# Mutating a minibinder against 7,8-dihydroneopterin aldolase

The target is 7,8-dihydroneopterin aldolase from Alphaproteobacteria.

Target sequence: MYRIFVRDLVLFVEVGVYESEKNRQQRIRLNIELDCEDTIAAAQDRIRGVVCYFSVVERIRAMLAEGHINLIETVADRAALLCLEDTRVHEARVTVEKLDVLDDAASVGVTVSRRR

Starting binder: GKEFAEKAKRIAEEAAKKFGAEIEKVYTGIPNVAIFEKLADASNIEKIQQFFKDNGFEIAKVKLLEEDEDGAFFFLMLRKKR

The predicted pose of the binder on its target:
């Protein structure tokens, strides 16, 4: 197994249950960890042989751009399941944080882990 | 959903045959369709994009991921044409 990570990815998305959160974007921060089948030697130093973190980020952006999502739990769950679409990914751990909710906390968030 | 994804896969296979591409992976579990494919001739990526546009798709993203002596490996993301 090897682990790919995306650290501190900040996105502007429509999320939240309150009316004040509708029709506007807010900052969320994602941290993603993927435990992948060890194909490194077989990959021969080529991107096609390993899990592509560019694709992971772009597919998550596309999912979040579709419309409003009420719960960061839902964001984390969907992002984790999306990462598992690559059959070489054995476990996906996604942490999603709202950065602008509380004056006296750096963030509030959730971690979701999904495995094959 | 499923109709969009199935059309995208069919058109992707047609484009690959027409323009010398090998499809490595297709992701259809998201709102858009994402395709990884290797082209023997990188310049054909423009013809492939136009073929998708002619068949009712928009190109949301295209990225050259790597190039070697055997060709160019691309990421494409498609969405419905408005």
């Amino acid at each position: 197994m090897y682990r790919i990570f995306v650290r501190d990815l900040v996105l502007f998305v429509e999320v939240g249950v309150y009316e004040s959160e509708k029709n506007r974007q807010q900052r969320i921060r994602l941290n993603i960890e993927l435990d992948c089948e060890d194909t490194i030697a077989a990959a021969q130093d080529r991107i096609r042989g390993v899990v592509c973190y560019f694709s992971v980020v772009e597919r998550i952006r596309a999912m979040l751009a579709e419309g409003h999502i009420n719960l960061i739990e839902t964001v984390a769950d969907r992002a984790a399941l999306l990462c598992l679409e690559d059959t070489r990914v054995h476990e996906a751990r996604v942490t999603v944080e709202k950065l602008d909710v509380l004056d006296d906390a750096a963030s509030v968030g959730v971690t979701v882990s999904r495995r094959r | 959903g499923k109709e969009f994804a199935e059309k995208a896969k069919r058109i992707a296979e047609e484009a690959a045959k027409k323009f010398g591409a090998e499809i490595e992976k297709v992701y259809t579990g998201i709102p858009n369709v994402a395709i990884f494919e290797k082209l023997a001739d990188a310049s054909n990526i423009e013809k492939i994009q136009q073929f998708f546009k002619d068949n009712g798709f928009e190109i949301a993203k295209v990225k050259l991921l790597e190039e070697d002596e055997d060709g160019a490996f691309f990421f494409l993301m498609l969405r419905k044409k408005r």

Every structure and binding outcome here is a computational prediction, and none comes from an assay.

## Design 1: Glu24Asp/Lys25Gln

Q: What does Glu24Asp/Lys25Gln do in the binder's first strand?

A: It is predicted to boost binding. The shorter Asp24 keeps the salt bridge to target Arg48 and also rests against it, while position 25 stays marginal, near target Asp86. The closer fit may help, though neither mutation is tested alone. This becomes the best design so far.

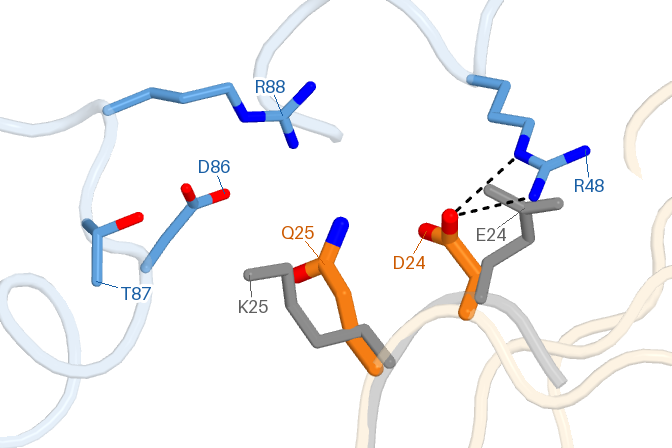
Glu24Asp/Lys25Gln near target Arg48, Asp86, Thr87 and Arg88, with old side chains gray, new ones orange and target residues blue. These views use one predicted model apiece and draw its polar contacts as dashes; only those that persist from model to model count as bonds in the text.

## Design 2: Asp24Glu/Glu66Met

Q: What if Asp24Glu/Glu66Met restores one glutamate and replaces another, in the third strand?

A: The pair is predicted to weaken binding and is dropped. Binder Glu66 hydrogen-bonds to the target backbone at Ile47 and Arg48, whereas the nonpolar methionine only leans on Ile47. Binder position 24 also loses its salt bridge, so either mutation could be responsible.

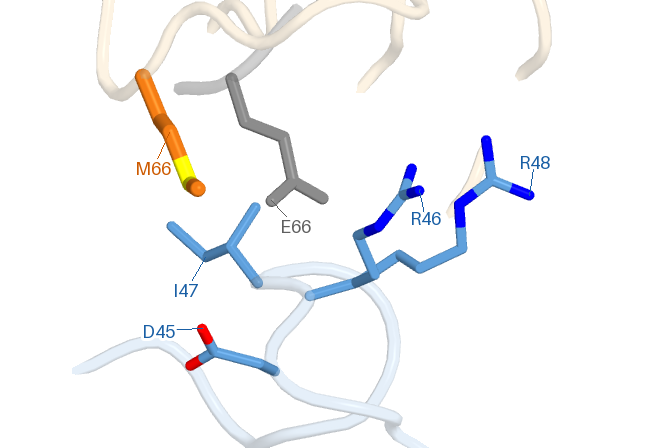
Glu66Met beside target Asp45, Arg46, Ile47 and Arg48.

## Design 3: Lys63Leu/Glu66Asp

Q: How does the third strand respond to Lys63Leu/Glu66Asp?

A: Predicted binding diminishes, so neither mutation stays. Leu63 gives up the lysine's contact with target Phe54. Asp66 gains a salt bridge to target Arg46 but loses the backbone hydrogen bonds, perhaps because it is too short to reach.

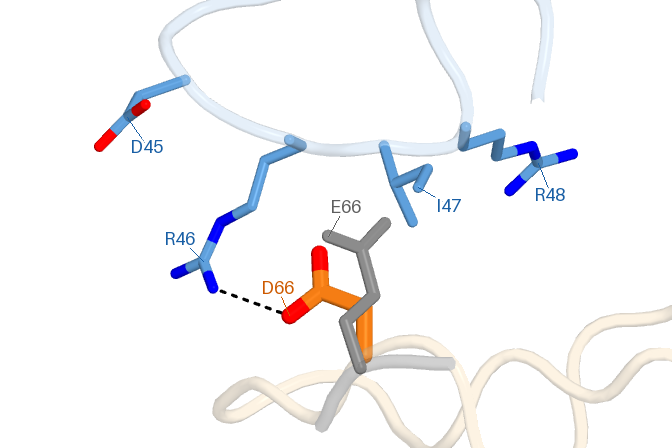
Glu66Asp with target Asp45, Arg46, Ile47 and Arg48.

## Design 4: Phe73Tyr

Q: What comes of adding a hydroxyl in the fourth strand with Phe73Tyr?

A: Predicted binding is essentially unchanged. The ring still lies against target Arg48 and now meets Ile47 too, without evident benefit. The binder keeps Phe73.

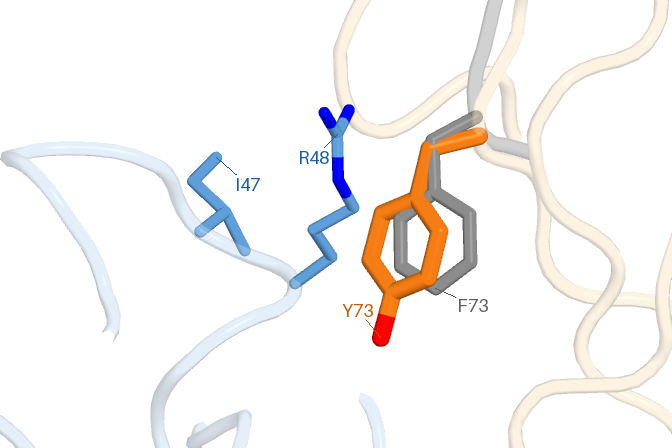
Phe73Tyr next to target Ile47 and Arg48.

## Design 5: Asp24Glu/Phe75Arg

Q: What happens when Asp24Glu/Phe75Arg lengthens an acid and adds a charge to the fourth strand?

A: It is predicted to destabilize the complex greatly and is discarded. Beforehand, binder Asp24 pairs with target Arg48, and binder Phe75 covers Phe54, Ser55 and Glu58 on a target helix. The variant cannot be placed reliably, so its contacts are unknown. Losing the ring is a plausible but unproven cause.

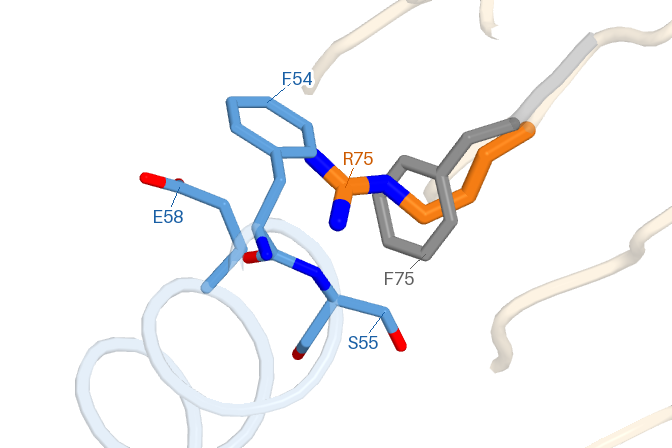
Phe75Arg, overlaid on the earlier design's pose, with target Phe54, Ser55 and Glu58.

## Design 6: Tyr27Phe

Q: What comes of removing a hydroxyl from the first strand with Tyr27Phe?

A: This is predicted to strengthen binding greatly. Either ring sits against target Arg59, Glu85 and Asp86, but nearby contacts shift. Binder Ile30 gains target Ala62 and Met63, and binder Ile35 replaces Met77 against target Arg59. Without a hydroxyl to accommodate, the binder may settle better onto this helix. Phe27 joins the best design so far.

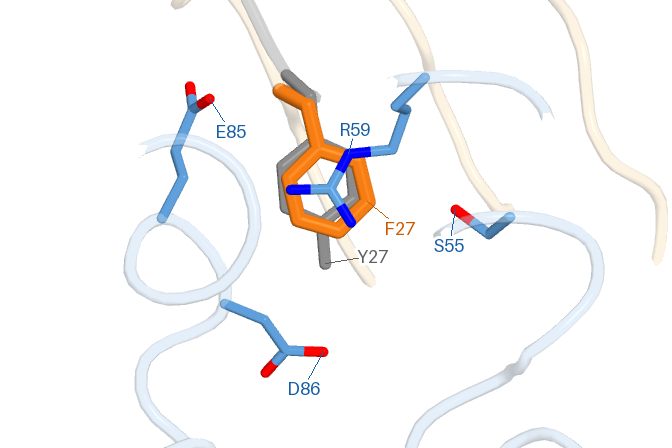
Tyr27Phe among target Ser55, Arg59, Glu85 and Asp86.

## Design 7: Ile30Glu/Pro31Ala

Q: How does Ile30Glu/Pro31Ala fare in the loop after the first strand?

A: It is predicted to diminish binding and is set aside. Ile30 nestles among target Arg59, Ala62, Met63, Glu66 and Leu82, whereas Glu30 only grazes target Glu66, as position 31 does in both designs. The loop's backbone hydrogen bonds to target Glu85 also vanish. A charge probably suits this largely nonpolar patch poorly, though losing the rigid proline may contribute.

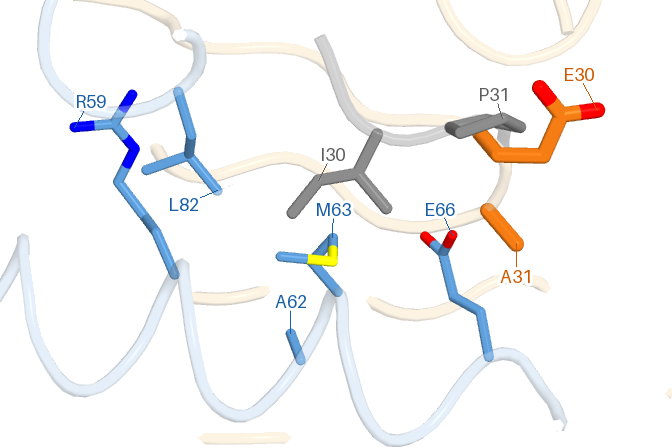
Ile30Glu/Pro31Ala facing target Arg59, Ala62, Met63, Glu66 and Leu82.

## Design 8: Phe73Tyr

Q: What does Phe73Tyr do with Phe27 now in the binder?

A: Here it is predicted to weaken binding, so Phe73 stays. Tyrosine keeps target Arg48 but loses Ile47, and binder Ile30 loses part of its helix contact. The same mutation was neutral earlier, suggesting that its effect depends on the rest of the binder.

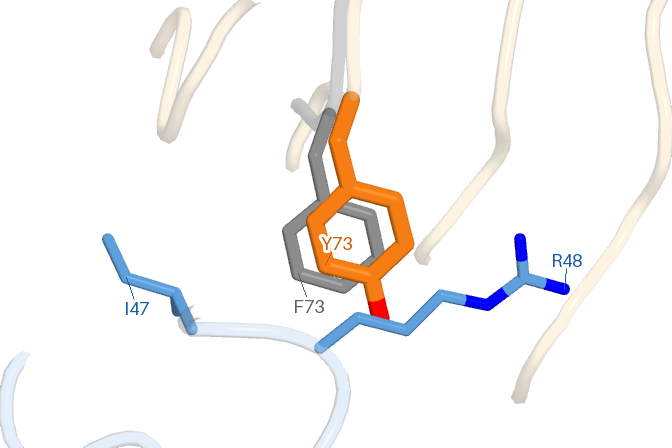
Phe73Tyr alongside target Ile47 and Arg48.

## Design 9: Gln25His/Glu37Asp

Q: What is the effect of Gln25His/Glu37Asp, across the first and second strands?

A: The pair is predicted to destabilize the complex severely and is not kept. His25 makes fuller contact with target Asp86, while position 37 trades a hydrogen bond to target Ser55 for a salt bridge to Arg48. Binder Ile30 leaves target Arg59, Ala62 and Met63, so the new contacts may come with a costly shift in pose.

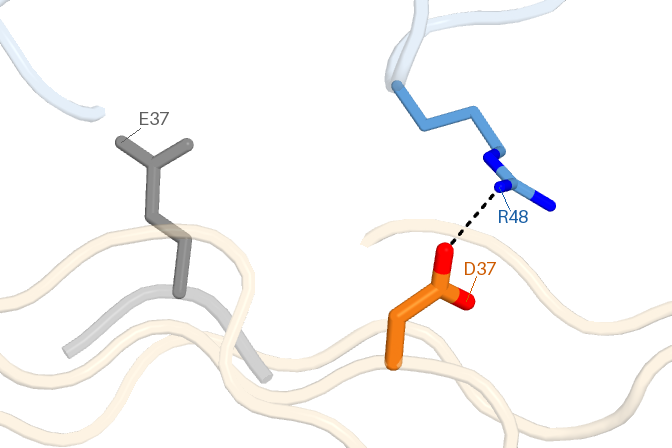
Glu37Asp near target Arg48, with the old binder overlaid on the new pose.

## Design 10: Leu39Lys/Asp70Lys

Q: What if Leu39Lys/Asp70Lys puts lysines in the second strand and a loop?

A: Predicted binding falls sharply, and both are dropped. Asp70 forms salt bridges with target Arg46 and Arg48, whereas Lys70 merely lies against Arg46. Position 39 loses its faint contact with target Arg48. Positive charge is probably unwelcome beside these arginines.

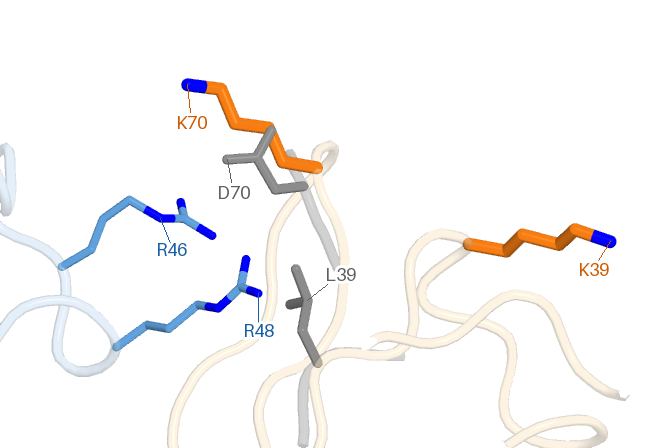
Leu39Lys/Asp70Lys with target Arg46 and Arg48.

## Design 11: Glu66Trp

Q: How does a large aromatic side chain, Glu66Trp, do in the third strand?

A: It is predicted to weaken binding greatly, so the glutamate stays. Tryptophan still contacts target Arg46 and Ile47 but loses the hydrogen bond to the Ile47 backbone. Bulk apparently cannot replace that polar anchor.

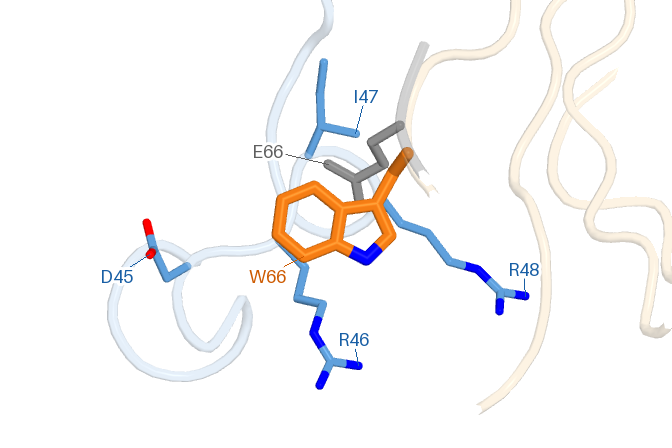
Glu66Trp against target Asp45, Arg46, Ile47 and Arg48.

## Design 12: Gln25Ser

Q: What follows from shortening a first-strand side chain with Gln25Ser?

A: It is predicted to diminish binding, and Gln25 is retained. Glutamine only brushes target Asp86 and Arg88, and serine makes no lasting contact. That small difference hardly explains the result, although binder Ile30 and Ile35 also lose some helix contact.

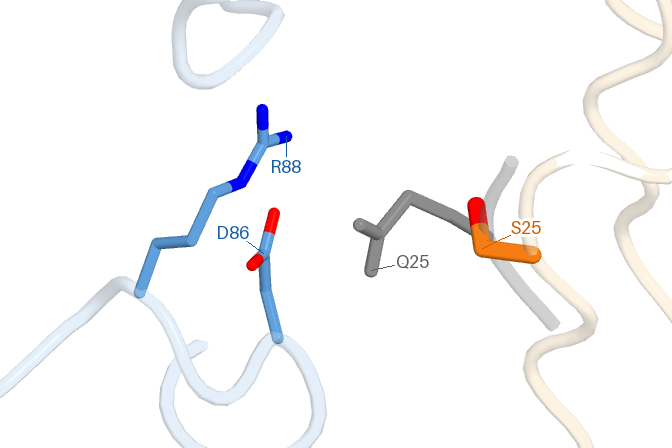
Gln25Ser near target Asp86 and Arg88.

## Design 13: Lys61Arg/Phe75His

Q: What does Lys61Arg/Phe75His do in the third and fourth strands?

A: It is predicted to destabilize the complex and is left behind. Arg61 preserves the salt bridge to target Glu58 but loses Phe54. His75 holds target Phe54 but loses Ser55 and Glu58. The smaller, more polar ring may cover the helix less well, though the two effects cannot be separated.

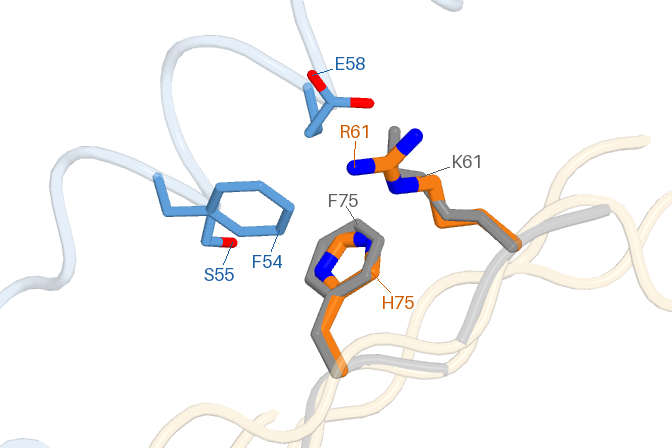
Lys61Arg/Phe75His over target Phe54, Ser55 and Glu58.

## Design 14: Glu66Ala

Q: What if Glu66Ala trims the binder's glutamate to a methyl group?

A: This is predicted to diminish binding steeply and is rejected. Alanine cannot hydrogen-bond through its side chain, loses target Arg46 and scarcely reaches Ile47. With both small and large replacements faring badly, the glutamate's bonding to the target backbone looks important.

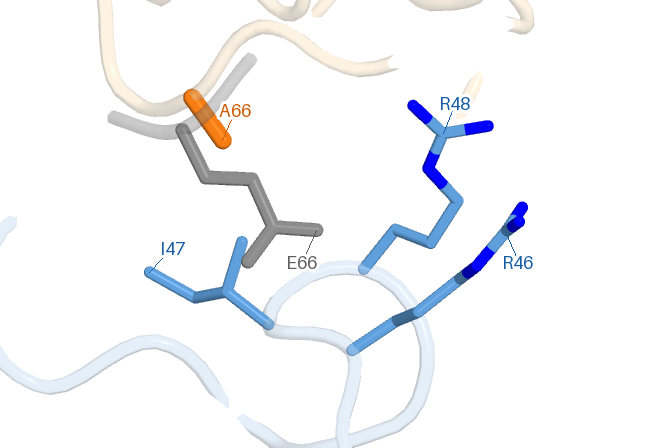
Glu66Ala beside target Arg46, Ile47 and Arg48.

## Design 15: Ile35Ser

Q: How does a small polar side chain, Ile35Ser, do in the second strand?

A: It is predicted to stabilize the complex. Isoleucine rests on target Arg59 and serine only skims it, which does not explain the gain. Elsewhere, binder Glu22 and Asp24 replace Asp70 as salt-bridge partners of target Arg48, and binder Lys61 releases target Glu58, so the benefit may be indirect. Ser35 enters the best design so far.

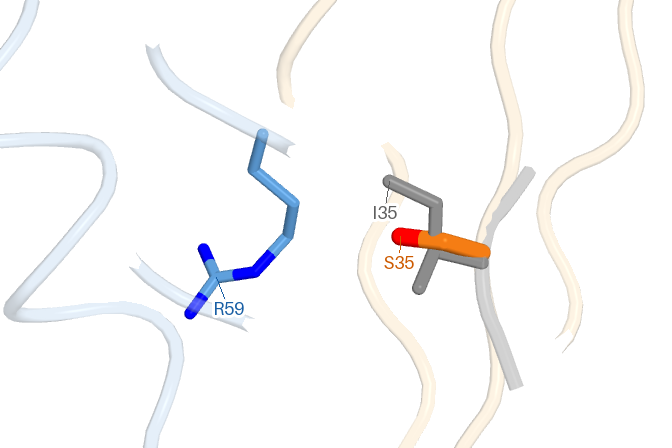
Ile35Ser next to target Arg59.

## Design 16: Glu37Ile/Glu66Met

Q: What happens when Glu37Ile/Glu66Met makes two of the binder's strand acids nonpolar?

A: The pair is predicted to weaken binding drastically and is discarded. Ile37 loses the hydrogen bond to target Ser55 and the salt bridge to Arg88. Met66 stays against target Arg46 and Ile47 without the backbone hydrogen bonds. Either polar loss could matter, as could binder Ile30's reduced helix contact.

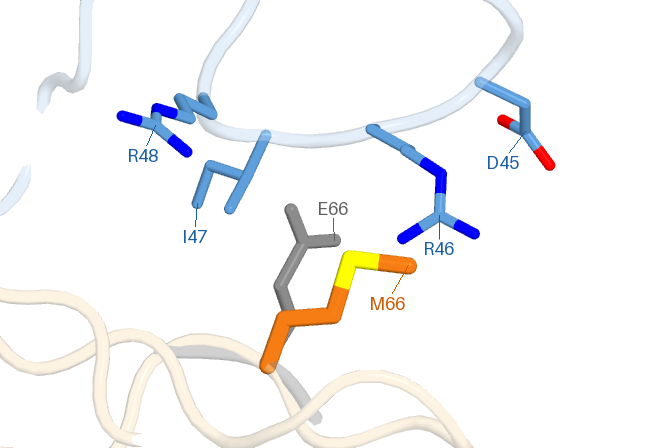
Glu66Met facing target Asp45, Arg46, Ile47 and Arg48.

## Design 17: Asp24Ser

Q: What does removing a first-strand charge with Asp24Ser do?

A: Predicted binding holds about level, and Asp24 stays. Serine loses the salt bridge to target Arg48, as does binder Glu22, but binder Glu66, Asp68 and Asp70 now pair with that arginine. These acids seem able to cover for one another.

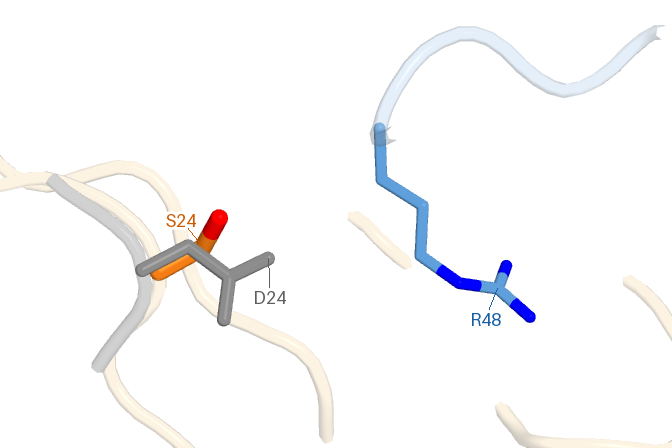
Asp24Ser beside target Arg48.

## Design 18: Ile30Leu

Q: How does the binder's loop respond to a change in branching, Ile30Leu?

A: Little change in binding is predicted, so Ile30 remains. Leucine keeps target Ala62, Met63 and Leu82 while letting go of target Arg59 and Glu66. The nonpolar part of this patch appears to matter most.

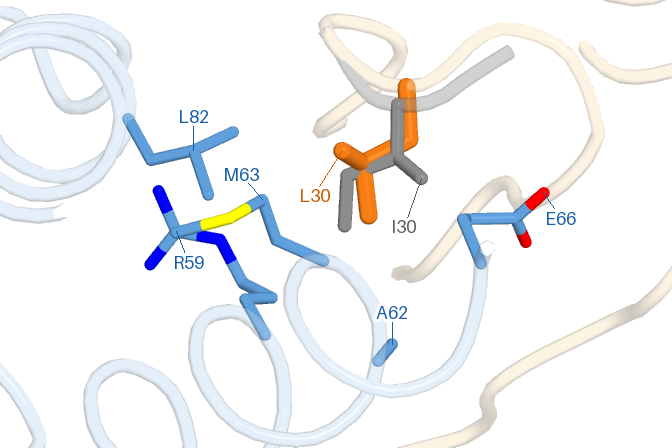
Ile30Leu among target Arg59, Ala62, Met63, Glu66 and Leu82.

## The best design: Glu24Asp/Lys25Gln/Tyr27Phe/Ile35Ser

Design 15 is the best overall. It is predicted to bind far more strongly than the starting binder, and its interface is modelled with confidence.

Final binder: GKEFAEKAKRIAEEAAKKFGAEIDQVFTGIPNVASFEKLADASNIEKIQQFFKDNGFEIAKVKLLEEDEDGAFFFLMLRKKR

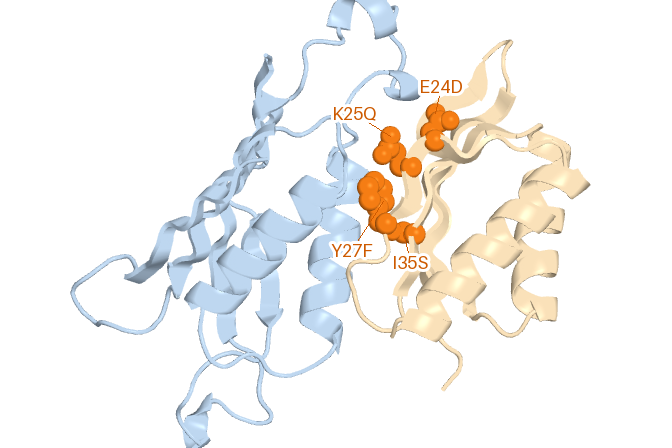
The whole final complex, with the target pale blue, the binder pale orange and side chains that differ from the start as orange spheres.

## What this target wants from a binder

At the target's Arg46–Ile47–Arg48 loop, the predictions favor glutamate at binder position 66, where it can hydrogen-bond to the backbone. Every design that replaces it fares worse. Binder acids at 22, 24 and 68–70 complement the arginines, although Asp24 appears dispensable, and binder Phe73 lies against the same loop.

Along the target's helices, the predictions favor nonpolar binder side chains: phenylalanine at 27, isoleucine or leucine at 30, and probably phenylalanine at 75. Nearby, they prefer serine to isoleucine at binder position 35 and glutamine to serine at 25. Binder Glu37, which reaches target Ser55 and Arg88, also looks worth keeping, though it is only changed in pairs.

The same predictions argue against hydroxyls on the binder's rings at 27 and 73. Less directly, the paired mutations warn against lysines near the target's arginine loop and against charged or polar replacements at binder positions 30 and 75.